Side-chain chemistry at the surface of a PqqD family protein

The target, a PqqD family protein from Paenibacillus, offers a site that spans strands, helices and loops, with aromatic and aliphatic side chains lying among acidic ones. A binder must cover the nonpolar groups without leaving charges or backbone amides stranded away from water. Ours is a 74-residue minibinder, and each round alters the working design, the best one so far. Every structure here, and every gain, loss or lack of effect, is a computational estimate rather than a measurement.

Target sequence: MMYKLNARDFGWNKIDEDFVVFTMTDEKYHVFNETAKDLFEFIHVHEGCSIDDINNYFKQNYEIENQEQLSQDIKILLEQMQQIGMLYEIS

Starting binder: MPKRKKRRRRRRPRFQQAIYIEEYEELSKILAEIFRGGESQEEFNAILELIAKLLRKGGKNDESKLIKVFRLLQ

A model of the two together, with the target as the first chain:
Amino acid sequence: MMYKLNARDFGWNKIDEDFVVFTMTDEKYHVFNETAKDLFEFIHVHEGCSIDDINNYFKQNYEIENQEQLSQDIKILLEQMQQIGMLYEIS
Amino acid sequence: MPKRKKRRRRRRPRFQQAIYIEEYEELSKILAEIFRGGESQEEFNAILELIAKLLRKGGKNDESKLIKVFRLLQ
């Protein structure tokens, strides 16, 4: 399962530690934190990636207390990004 | 020596959902019109940067001023 960005359907910018996004899907202004920014940048740089790739990225670059919780948290954030139109899922 | 390198950032992730700013609904409508106007991705992202900086420093009062400026520029 791969996640790819809907590059034509939203605008974004990085302001200090915040990540701001506007999507045409819901026509709303959204503010994400630094963790979400890092996830977005990882997907952007790799031009798509699997959930396993994302899990490994966080395990390598963050201090992780609970790996099952990490996977669940990543999935929830990806679902939100998908709901607002930032990314889509390919099997 | 363990396989650790020199000190690295030791932050924990904060998986928070995005905050939708309900009191900025009119700004969102203006942003939608700008986006539909065919601005390049780069131009639109620059507009988002300006808006985020102004709202962070000025809050709700600066949102009203920003909306007035964008409407005059139509």

1. The binder receives isoleucine in place of Phe15 and methionine in place of Leu48, and predicted affinity falls sharply. Phe15, in a loop, rests among the target's Thr35, Phe58, Leu70, Asp73, Ile74 and Leu77. Leu48, in the second helix, covers target Gly11, Trp12, Phe22 and Tyr29. The variant cannot be placed reliably, and reshaping either largely nonpolar contact could be responsible.

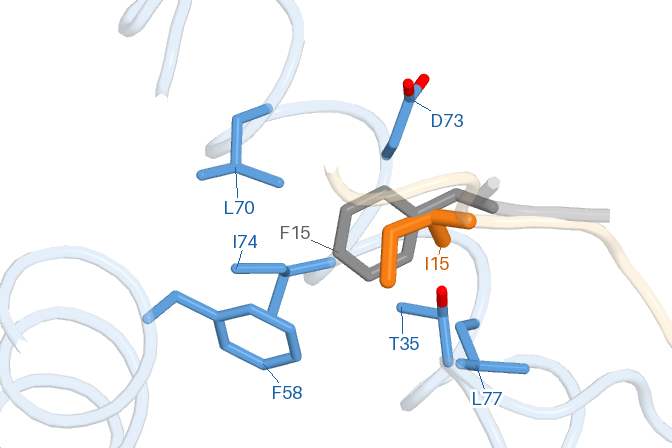
Isoleucine in place of binder Phe15 near target Phe58, Leu70 and Leu77, with the old side chain gray, the new one orange and target residues blue. In every panel, a dashed line is a polar contact in that particular model; the text goes by what most predictions agree on, which may be fewer bonds.

2. Tyrosine in place of Arg14, with asparagine in place of Ser28, is strongly favored by the calculation. Loop position 14 keeps its backbone hydrogen bonds to target Asn33 and Thr35. In the first helix, where serine only grazed the target, Asn28 meets its Phe22, Glu27 and Lys28 and hydrogen-bonds to its Tyr29 backbone. Binder Ala18 gains a backbone bond to target Asn33, while binder Gln16 loses its bond there. Closer seating may explain the gain, and both substitutions enter the working design.

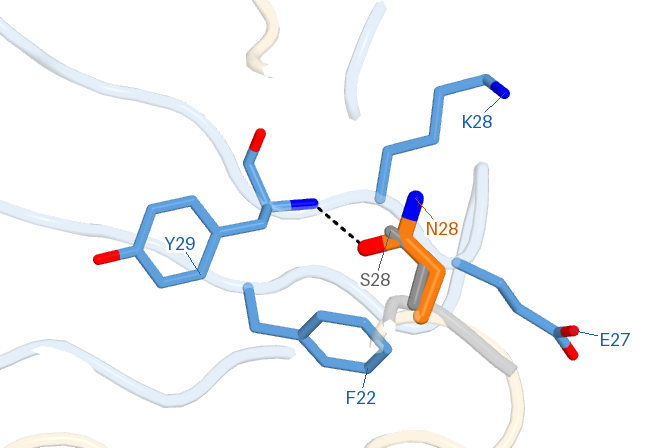
Asparagine in place of binder Ser28, with target Phe22, Glu27, Lys28 and Tyr29.

3. With phenylalanine in place of Arg8 and threonine in place of Arg36, predicted affinity falls. Loop residue Arg8 had no lasting partner, whereas Phe8 reaches target Phe58, Tyr62 and Leu70. The short Thr36, however, gives up a salt bridge to target Glu27. The binder shifts and its Pro13 leaves target Phe58 and Tyr62, so the new ring may merely displace existing contacts.

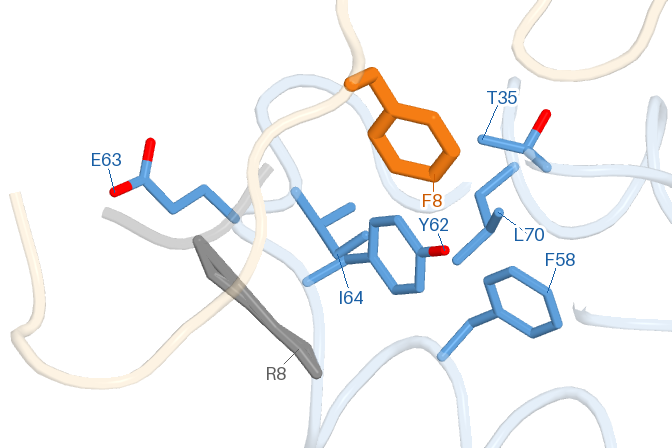
Phenylalanine in place of binder Arg8 near target Phe58 and Tyr62, with the old binder superposed on the new pose.

4. The calculation strongly disfavors glycine in place of Arg11 together with phenylalanine in place of Leu31. Arg11 made a backbone hydrogen bond to target Glu63, and Leu31, in the first helix, touched target Phe22. No dependable binding arrangement emerges. Glycine may loosen the loop, or the ring may crowd the helix.

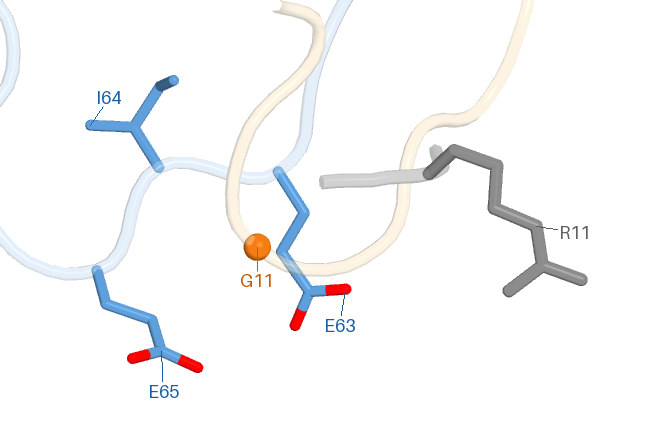
Glycine in place of binder Arg11, overlaid on the earlier pose beside target Glu63, Ile64 and Glu65.

5. Asparagine in place of Phe15 and serine in place of Leu48 bring a steep fall in predicted affinity, and leave the binder's position uncertain. Small polar groups now stand where hydrophobic ones met target Phe58 and Leu70 at one patch and Trp12 and Phe22 at the other. They probably cover these surfaces poorly.

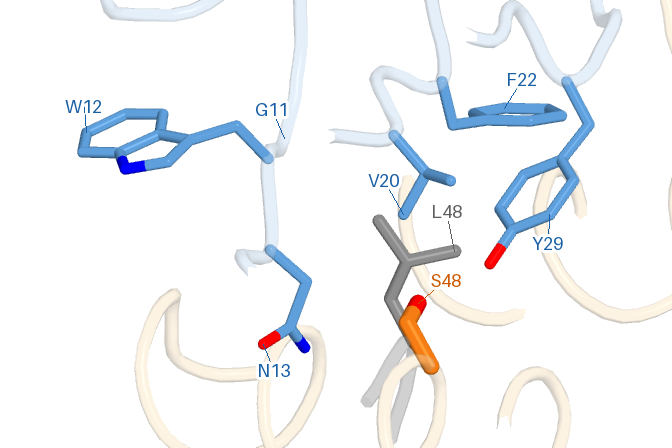
Serine in place of binder Leu48, with target Trp12, Val20, Phe22 and Tyr29.

6. Glutamine in place of Leu31, paired with tryptophan in place of Arg56, is heavily disfavored by the calculation. Gln31 still touches target Phe22 and adds a hydrogen bond to target Tyr29. Trp56, in the second helix, trades a salt bridge with target Asp16 for contact with target Val20 and Tyr29. The complex rearranges and binder Phe15 loses target Leu70, so local gains apparently come at a cost elsewhere.

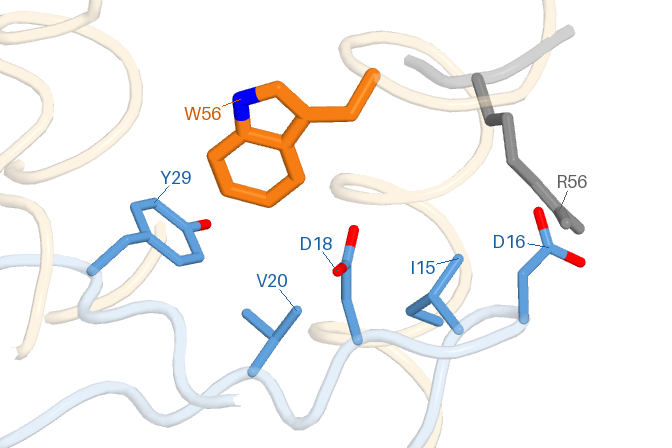
Tryptophan in place of binder Arg56, with target Asp16, Asp18, Val20 and Tyr29.

7. Given phenylalanine in place of both Arg11 and Tyr20, predicted affinity falls a long way, with no trustworthy model of the complex. Strand residue Tyr20 lay against target Val31 and paired with its backbone, as Arg11 did with target Glu63. Phenylalanine could keep such bonds, so the contacts leave this unexplained, though losing positive charge near an acidic loop may matter.

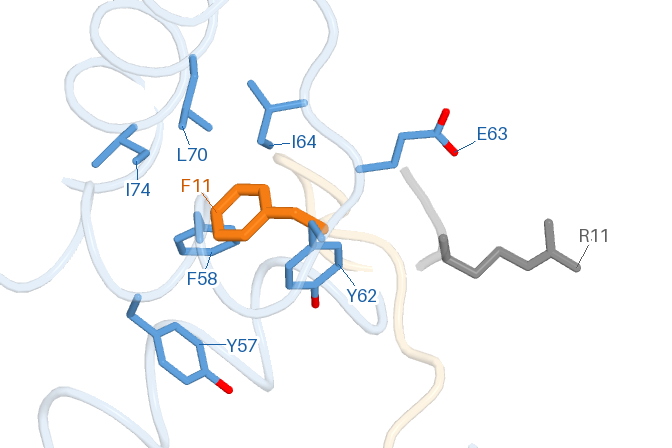
Phenylalanine in place of binder Arg11, overlaid on the earlier pose near target Tyr62, Glu63 and Ile64.

8. Glutamate in place of Pro13 and tyrosine in place of Phe15 are disfavored by the calculation. Proline nestled against target Phe58, Tyr62 and Ile64, while glutamate finds no stable partner. Tyr15 retains only target Asp73. Both changes add polarity against a mostly nonpolar surface, which plausibly draws the loop away.

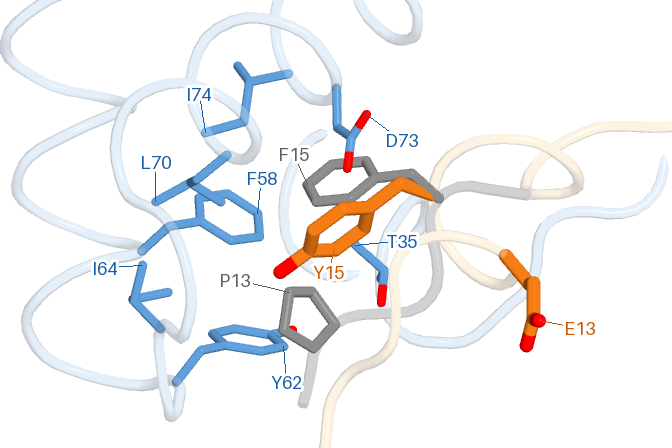
Glutamate in place of binder Pro13 and tyrosine in place of Phe15, near target Phe58, Tyr62, Leu70 and Asp73.

9. Predicted affinity falls with glutamate in place of Arg12 and glutamine in place of Phe15. Neither new residue holds on to the target. Arg12 lay against target Glu65, which would tend to repel glutamate, and glutamine is a poor match for the phenyl ring's hydrophobic surroundings. The contacts do not explain why this costs less than round 5.

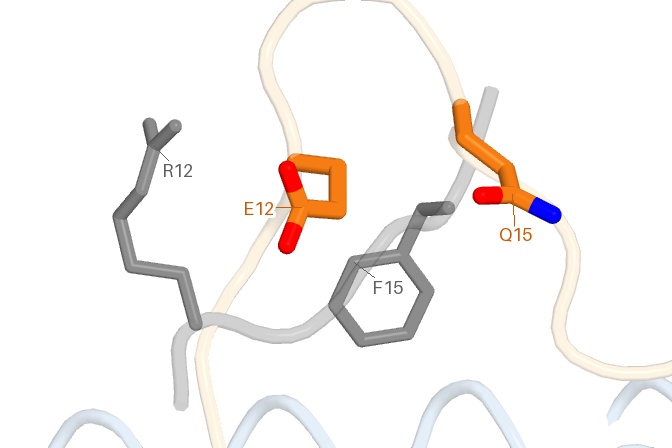
Glutamate in place of binder Arg12 and glutamine in place of Phe15, with the old binder superposed on the new pose and no target residue near enough to draw.

10. Serine in place of Arg9, with isoleucine in place of Leu31, is favored by the calculation. Position 9 has no persistent contact before or after, and Ile31 touches target Phe22 as leucine did. Binder Gln41 and Ala52 gain contact with target Trp12 and Tyr29 respectively, while binder Asn28 loses its hydrogen bond. The helices may settle better, but the contacts give no clear cause. The working design takes both substitutions.

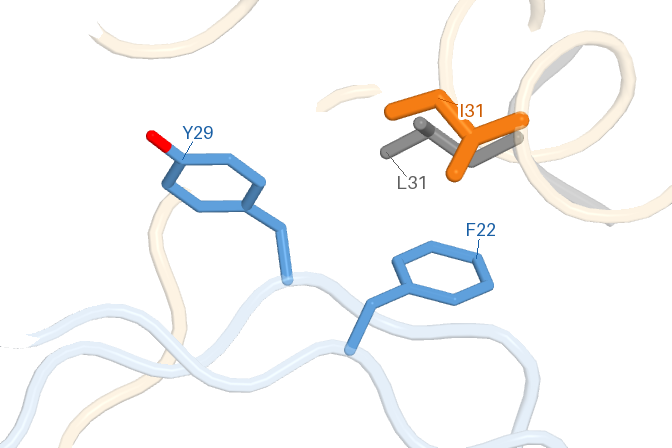
Isoleucine in place of binder Leu31, with target Phe22 and Tyr29.

11. With asparagine in place of Ala18 and tyrosine in place of Ile21, predicted affinity falls steeply. Ala18 bonded to the target's Asn33 backbone and touched its Leu77, while strand residue Ile21 lay on target Lys28 and His30. The variant finds no convincing placement, perhaps because larger side chains obstruct the close approach that backbone pairing requires.

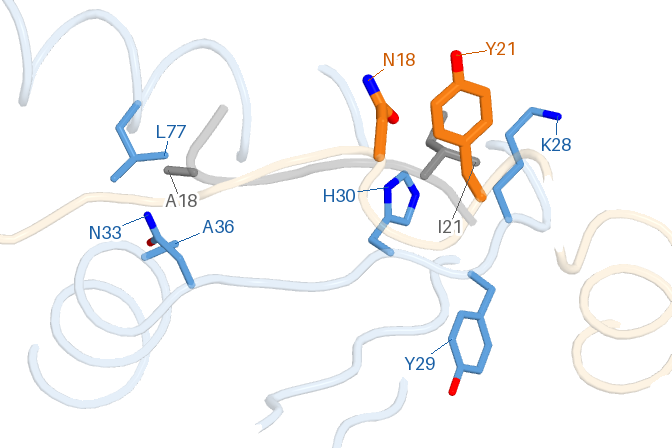
Asparagine in place of binder Ala18 and tyrosine in place of Ile21, overlaid on the earlier pose near target Lys28, His30, Asn33 and Leu77.

12. The calculation strongly disfavors asparagine in place of Arg11 combined with glycine in place of Ala18. In the current working design, Arg11 forms salt bridges with target Glu34 and Asp38, touches Tyr62 and bonds to the Glu63 backbone. Short, neutral asparagine keeps none of this. Gly18 preserves the backbone bond to target Asn33 but has no methyl group for target Leu77. Either loss could contribute.

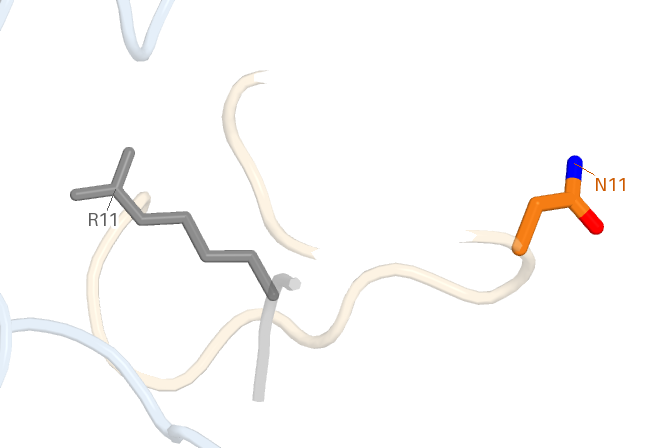
Asparagine in place of binder Arg11, with the old binder superposed on the new pose and no target residue within drawing range.

13. Glutamine in place of Pro13 and tyrosine in place of Phe44 produce a large fall in predicted affinity. Gln13 keeps target Tyr62 but loses Phe58 and Ile64. In the second helix, Phe44 sat on target Gly11 and Phe22, whereas Tyr44 leaves Phe22 and only brushes the target. Its hydroxyl may be hard to accommodate, and the loop may miss proline's rigidity.

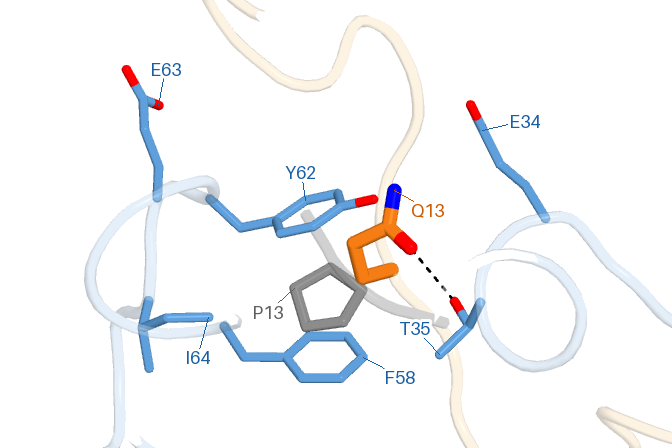
Glutamine in place of binder Pro13, with target Phe58, Tyr62 and Ile64.

14. Leucine in place of Arg12, alongside glutamine in place of Leu55, is strongly disfavored by the calculation. Leu12 exchanges a salt bridge with target Glu65 for contact with target Ile64, and neighboring binder Arg11 loses its salt bridges too. Gln55, in the second helix, stays on target Tyr29 and adds a hydrogen bond, which seemingly cannot offset the lost charge pairs.

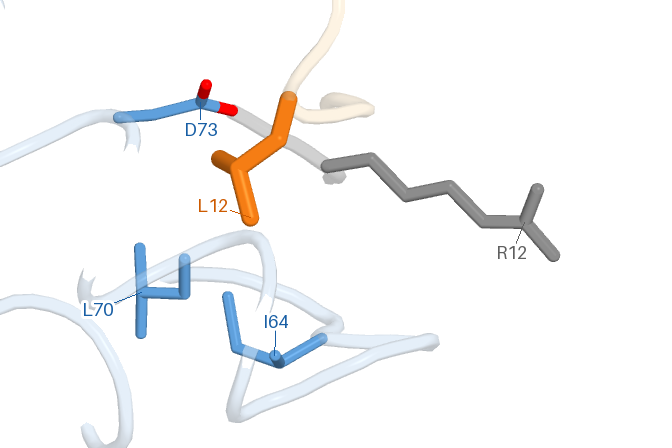
Leucine in place of binder Arg12 near target Ile64, Leu70 and Asp73, with the old binder superposed on the new pose.

15. For isoleucine in place of Phe15 with glutamine in place of Ala46, predicted affinity falls sharply and no reliable complex results. Ala46, in the second helix, scarcely reached target Asn13. Suspicion therefore rests on Ile15, shared with round 1, whose branched chain may fit poorly where a flat ring lay, although it is never tested alone.

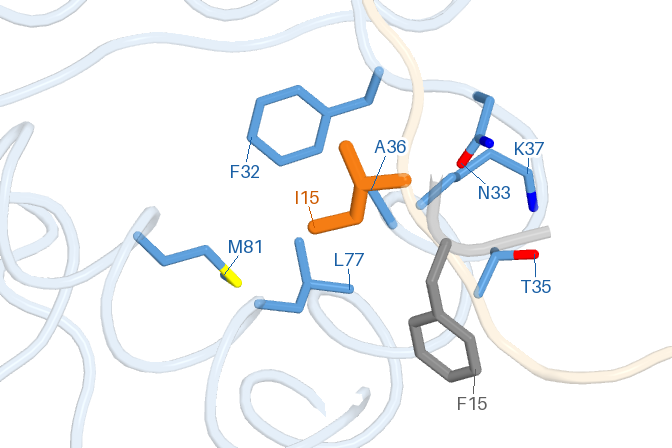
Isoleucine in place of binder Phe15, overlaid on the earlier pose near target Thr35, Leu77 and Met81.

16. Leucine in place of Arg10 and tryptophan in place of Tyr20 are heavily disfavored by the calculation, and the binding arrangement is unresolved. Loop residue Arg10 only skimmed target Glu63, while Tyr20 paired with target Val31. The bulkier indole might disturb that pairing, but size cannot account for round 7, so the cause remains open.

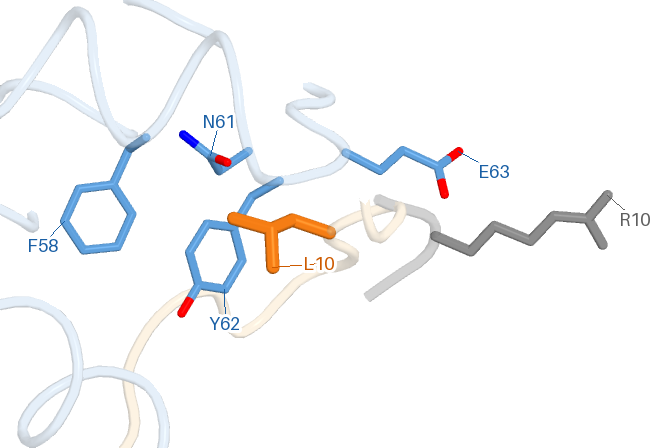
Leucine in place of binder Arg10, overlaid on the earlier pose near target Asn61, Tyr62 and Glu63.

The best design is that of round 10, carrying Ser9, Tyr14, Asn28 and Ile31. Its interface is modelled with confidence, and its predicted affinity is far above that of the start.

Final binder: MPKRKKRRSRRRPYFQQAIYIEEYEELNKIIAEIFRGGESQEEFNAILELIAKLLRKGGKNDESKLIKVFRLLQ

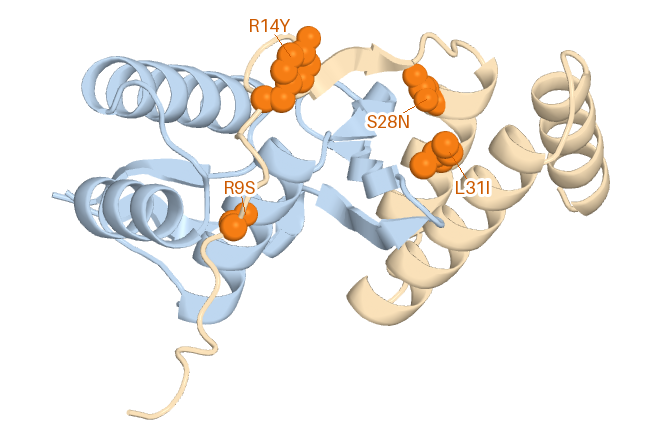
The final complex, with the target pale blue, the binder pale orange and side chains that differ from the start as orange spheres.

Because substitutions come in pairs, preferences at single positions are inferences. In the binder's loop, the predictions favor Pro13 and Phe15 against the nonpolar surface around target Phe58, and arginines at 11 and 12 facing target Glu34, Asp38 and Glu65. A small Ala18 leads into a strand whose Tyr20 and Glu22 pair with the backbone of target Val31 and Tyr29.

In the helices, the predictions favor hydrophobic Ile31, Phe44 and Leu48 over target Phe22 and its neighbors, with Asn28 alongside and with Arg36 and Arg56 reaching target Glu27 and Asp18. They argue against adding polar groups at the hydrophobic contacts, crowding the strand, or trading salt-bridging arginines for neutral or acidic side chains.